Redesigning a minibinder against an Aquitalea DUF4123 protein

The starting design is a helical minibinder of 74 residues that rests its second and third helices against a DUF4123 domain-containing protein from Aquitalea, or possibly one domain of that protein. None of these binders has been made or assayed, so every structure and outcome here is a computed prediction.

Target: MLHVQKTKSHTTAEWLDELLTQVRQEKQNQLFAMIDLADDKNFILQTIRYHSTEPAHRLLLDNTAHQSVAESGPVLIAINTEQQPQVKLLLELMQIIENEPRLIFLIAQAHINLDQLTQRLTQATQVELEDGLLPMIFRFYDPRCLHIALSNLSPAEFKFLFEPIHAIHWQDRDGISSRINRPTEFSSLPDWPHQVLHLSDGSVQALSAWQQAEKWQQTHEATPDKFGLDNKEAMMQLLYQMQLLADEENLLSEPERNAFIDEKLQNTGKTNNHLKGN

Starting design: MTVLEMVREEFQVLLNQLKNGKDADEVYESHSKLMDKYMDSEEYSAEQKQQIHSLFVPLYIELQKADRELKAQQ

From the binder's second helix, Met35 lies against target Phe43 and Met39 against target Tyr50. From the third, Lys49 and Gln50 also meet Tyr50, while His53 spans the target's Gln46, Thr47 and Tyr50. Further along, binder Val57, Tyr60 and Ile61 cover target Glu92, Gln95, Ile96 and Phe43, and binder Gln64 touches Ile96 and hydrogen-bonds to its backbone. Each design is made from, and compared with, the best one so far, called the incumbent.

1. D36Q is predicted to improve binding. Binder Asp36, on the second helix, has no steady partner, whereas the longer, neutral glutamine hydrogen-bonds to target Gln46. Binder Asp25 and Tyr28 also settle against target Lys41, and Met35 reaches target Tyr50, while the third helix gives up some contact with Tyr50 and Gln46. The benefit may come from this redistribution as much as from the new bond. This design becomes the incumbent.

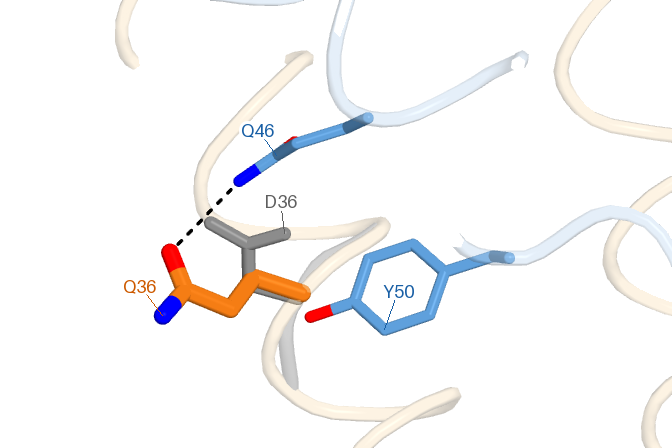
D36Q beside target Gln46 and Tyr50, with the old binder laid onto the new pose; in the close-ups the old side chain is gray, the new one orange and the target's residues blue. In every panel, a dashed line is a polar contact in that particular model; the text counts only contacts that most of the models share.

2. K19Y gives a poorer predicted binder. The position is on the first helix, and neither lysine nor tyrosine makes steady contact with the target, so the interface offers no explanation. Lys19 stays.

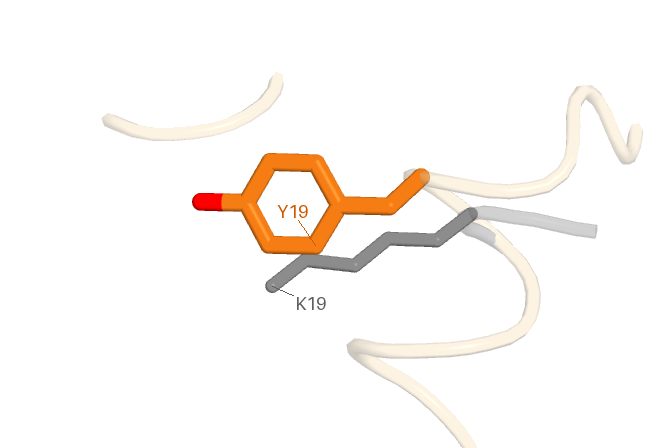
K19Y, with no target residue near enough to be drawn.

3. Q64E outperforms the incumbent in silico by a wide margin. On the third helix, the glutamine's amide donates a hydrogen bond to the backbone of target Ile96; glutamate cannot do that and only grazes the residue. The gains appear on the second helix, where binder Ser32 trades a bond to the target's Lys41 backbone for bonds to Asn42 and Gln46, and binder Asp40 meets target Tyr50. Binder Asp25 loses its contact with Lys41, and Gln36 its bond to Gln46. Perhaps releasing one end lets the binder seat better elsewhere. Glu64 is carried forward.

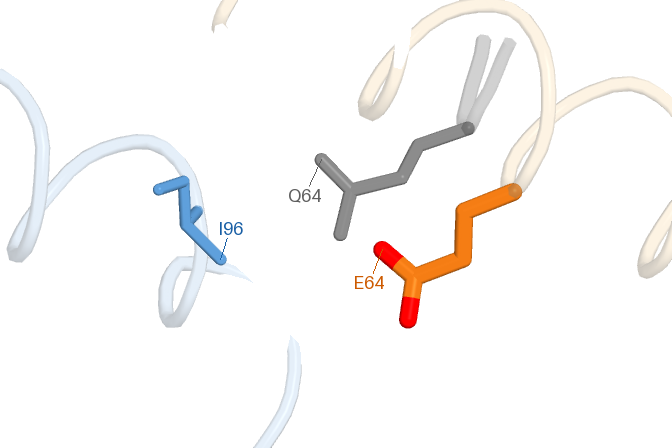
Q64E next to target Ile96.

4. Q36D, which restores the original residue, is predicted to impair binding severely. Binder Gln36 now only brushes target Gln46 and Tyr50, and aspartate just brushes Gln46, but the whole pose shifts. Binder Ser32 loses its hydrogen bonds to target Asn42 and Gln46, while binder His53 moves against Gln46 and Glu64 against target Ile96. Losing the Ser32 network is the likelier cost, since position 36 itself has little contact to give up. The incumbent stands.

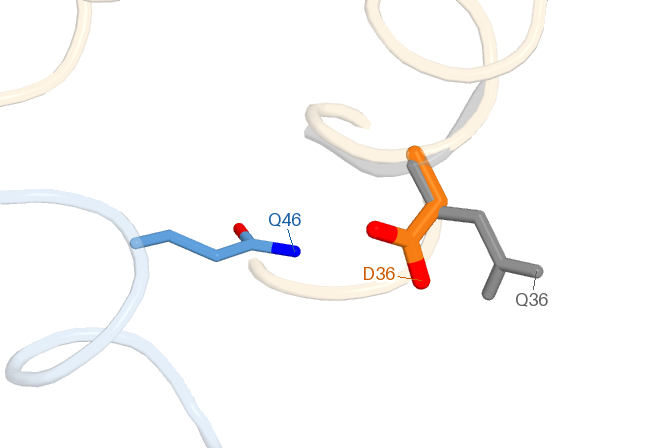
Q36D and target Gln46, with the old binder superposed on the new pose.

5. S54A underperforms badly in silico. In the incumbent, the hydroxyl of binder Ser54, on the third helix, hydrogen-bonds to target Lys88. Alanine removes that group, and the variant cannot be placed on the target with confidence. The bond may help steady this particular design, though without a reliable pose that is only a guess. The serine is kept.

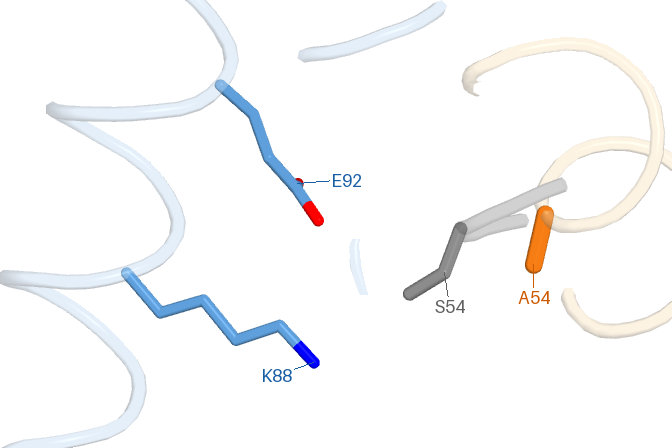
S54A with target Lys88 and Glu92.

6. Y28V makes a much poorer predicted binder. The ring of binder Tyr28, on the second helix, lies against target Lys41, and an aromatic face suits the long hydrocarbon stem of a lysine. With valine, no dependable pose emerges. Its short, branched side chain would offer less surface and is less comfortable in a helix, and either could contribute. Tyr28 remains.

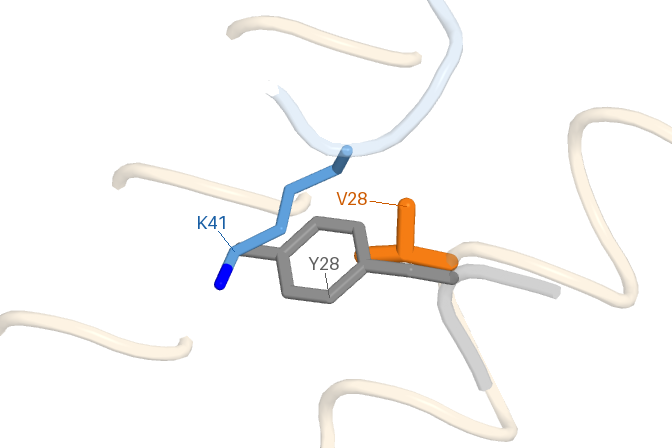
Y28V near target Lys41, with the variant laid onto the earlier design's pose.

7. Q36D together with Q50D yields a better predicted binder. Where binder Gln36 only skims target Gln46 and Tyr50, Asp36 now hydrogen-bonds to both. Binder Asp50 keeps the glutamine's hydrogen bond to target Ser52 with less packing, and binder Ile61 gains contact with target Ile96. This design differs from design 4 only by Q50D, so that change is what makes Asp36 workable here, perhaps because a shorter link to Ser52 favors a seating in which Asp36 reaches its partners. Q50D is not tested alongside Gln36. Both changes enter the incumbent.

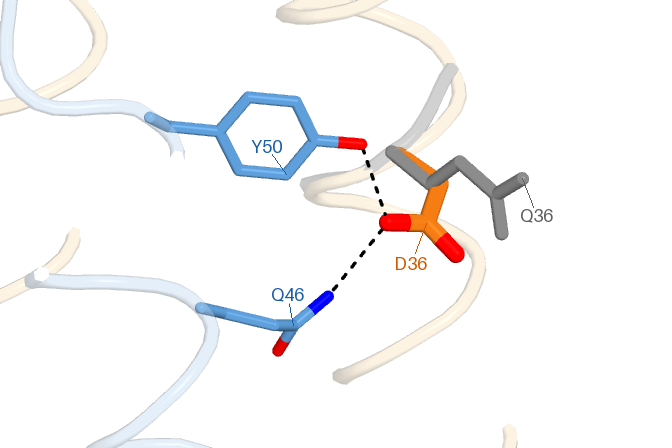
Q36D beside target Gln46 and Tyr50.

8. Y60W leaves predicted binding about the same. Binder Tyr60, on the third helix, touches target Lys41, Phe43 and Ile96; tryptophan keeps Lys41 and Phe43 but lets go of Ile96. The site seems to accept either large aromatic ring without rewarding the extra bulk, and the incumbent keeps tyrosine.

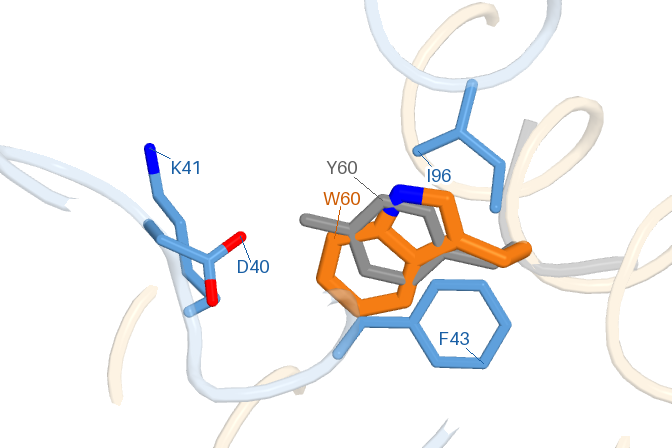
Y60W among target Asp40, Lys41, Phe43 and Ile96.

9. S54A, now made in the incumbent carrying Asp36 and Asp50, performs about equally in silico. The hydrogen bond to target Lys88 disappears, and alanine sits at the fringe of Lys88 and Glu92. Set against design 5, this suggests that the need for the serine depends on the rest of the interface, and that the newer contacts can hold the pose without it. With nothing gained, Ser54 stays.

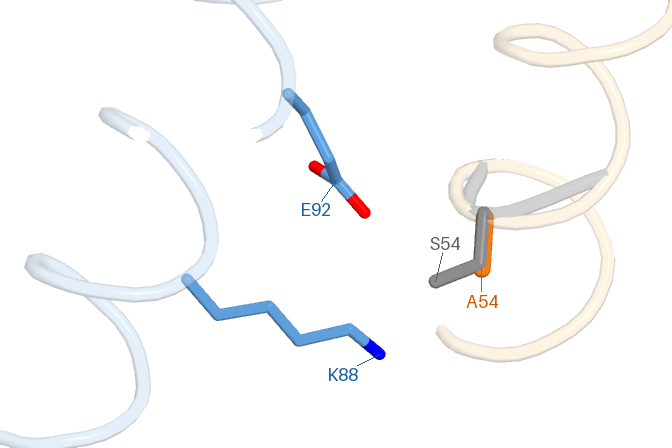
S54A alongside target Lys88 and Glu92.

10. D50T is predicted to impair binding greatly. Binder Asp50 hydrogen-bonds to target Ser52, but threonine misses that partner and makes only glancing contact with target Tyr50. The pose shifts, bringing binder His53 against target Gln46, and the second helix loses Asp25's salt bridge and Tyr28's packing with target Lys41, along with Ser32's bond to target Asn42. Such distant losses suggest that the Ser52 bond helps set the orientation of the whole binder. The change is dropped.

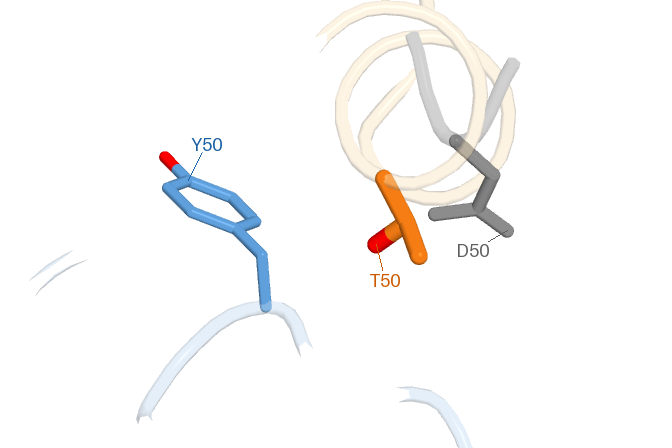
D50T near target Tyr50, with the old binder laid onto the new pose.

11. I61V with E64D has little effect on predicted binding. Both changes shorten side chains on the third helix. Binder Ile61 rests on target Gln95 and Ile96, which valine scarcely reaches. Binder Glu64 lies near the like charge of target Glu100, whereas aspartate has no steady contact. Lost packing and relieved repulsion may cancel, or both may be minor; the pair cannot tell us which. Neither is adopted.

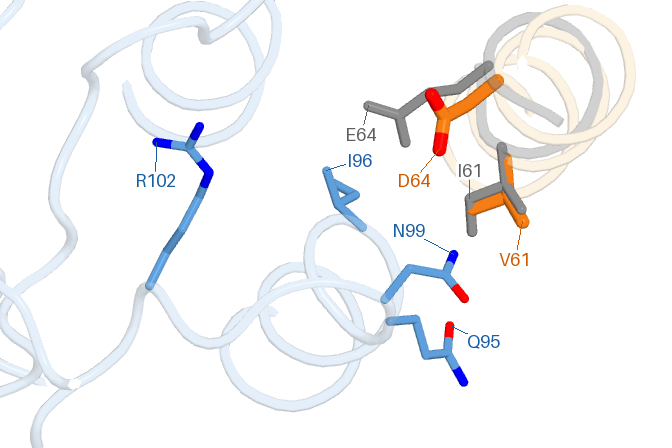
I61V and E64D with target Gln95, Ile96, Asn99 and Arg102.

12. Y28L combined with D40F is a far poorer predicted binder. Leucine still touches target Lys41, though without the aromatic face of binder Tyr28. Phenylalanine still lies against target Tyr50, but cannot make the hydrogen bond that binder Asp40 provides. Hydrophobic contact alone seems to be insufficient at one or both of these second-helix sites, though the loss cannot be assigned to either. The incumbent is unchanged.

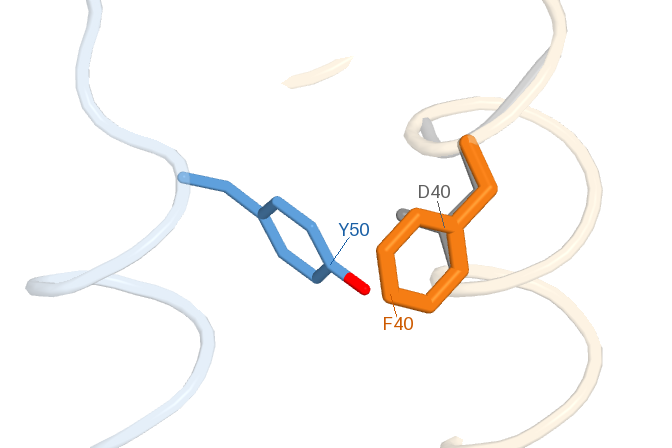
D40F against target Tyr50.

13. D50I plus F56Y underperforms heavily in silico. Isoleucine cannot reproduce binder Asp50's hydrogen bond to target Ser52, and tyrosine adds a hydroxyl where binder Phe56, on the third helix, meets target Phe43. The modelled pose is too uncertain to read new contacts from. Loss of the Ser52 bond would fit design 10, but a polar group in a hydrophobic contact could also be costly. Both changes are discarded.

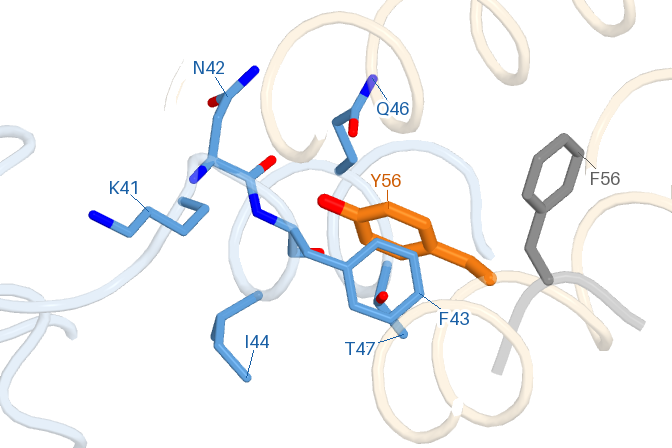
F56Y near target Lys41, Asn42, Phe43, Ile44, Gln46 and Thr47, with the variant placed on the earlier design's pose.

14. D40E is about neutral for predicted binding. Like binder Asp40, glutamate both lies against target Tyr50 and hydrogen-bonds to it, although binder Asp25 loses its salt bridge with target Lys41. Position 40 appears to tolerate extra length when the carboxylate is preserved, and that salt bridge seems dispensable here. Asp40 is retained.

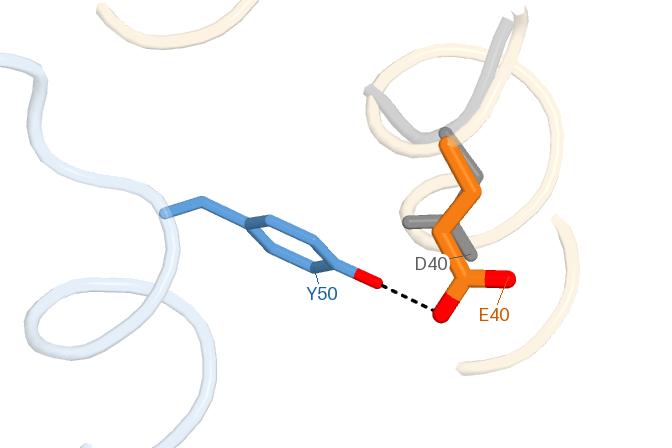
D40E beside target Tyr50.

15. Y28W with Y60N is predicted to impair binding. Tryptophan maintains binder Tyr28's contact with target Lys41, but the small, polar asparagine keeps only Phe43 of Tyr60's partners, giving up target Lys41 and Ile96. Binder Ser32 also loses its bond to target Asn42, and binder Lys71 comes near the like charge of Lys41. Reduced coverage at position 60 is a plausible cause, though neither change is tested alone. The incumbent holds.

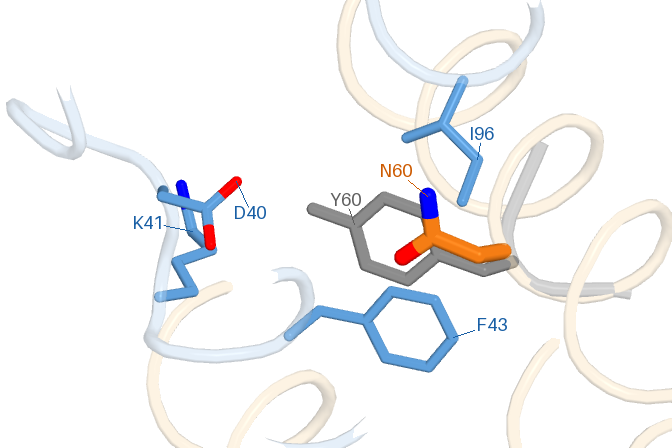
Y60N with target Asp40, Lys41, Phe43 and Ile96.

The best design overall is design 7, a far better predicted binder than the start, with a confidently modelled interface. Because position 36 has returned to aspartate, it differs from the start only by Q50D and Q64E.

Final design: MTVLEMVREEFQVLLNQLKNGKDADEVYESHSKLMDKYMDSEEYSAEQKDQIHSLFVPLYIELEKADRELKAQQ

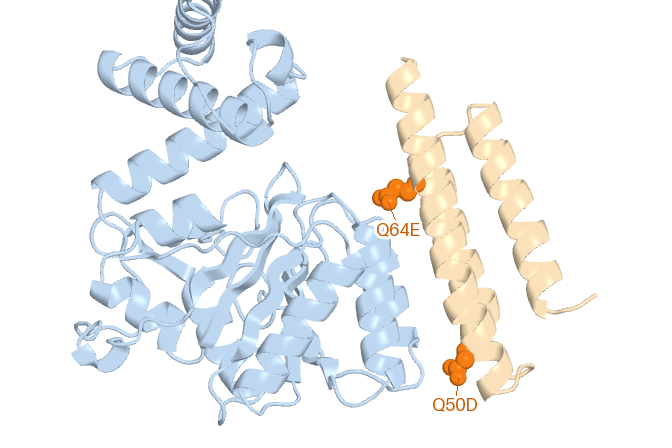
The whole final complex, with the target in pale blue, the binder in pale orange and the side chains that differ from the start as orange spheres.

For this target, the predictions favor a nonpolar core held in register by hydrogen bonds. In the core, binder His31, Met35, Phe56 and Tyr60 surround target Phe43, Met35, Met39 and His53 meet target Tyr50, and Val57 and Ile61 cover target Ile96; most of these positions are seen only in contact and never varied. Tyrosine is favored at binder position 28, against target Lys41, and a large aromatic ring at 60.

Around the core, the models favor binder Ser32 bonded to target Asn42 and Gln46, a carboxylate of either length at 40 for target Tyr50, and aspartate at 50 for target Ser52. Aspartate at 36 bridges target Gln46 and Tyr50 when Asp50 accompanies it, and Ser54's bond to target Lys88 then appears optional. Glutamate is preferred to glutamine at 64, despite the nearby target Glu100. The predictions argue against valine at 28, threonine at 50, tyrosine at 19, and Asp36 paired with Gln50. More tentatively, since these come only in pairs, they disfavor leucine at 28, hydrophobic replacements at 40 and 50, tyrosine at 56 and a small polar residue at 60.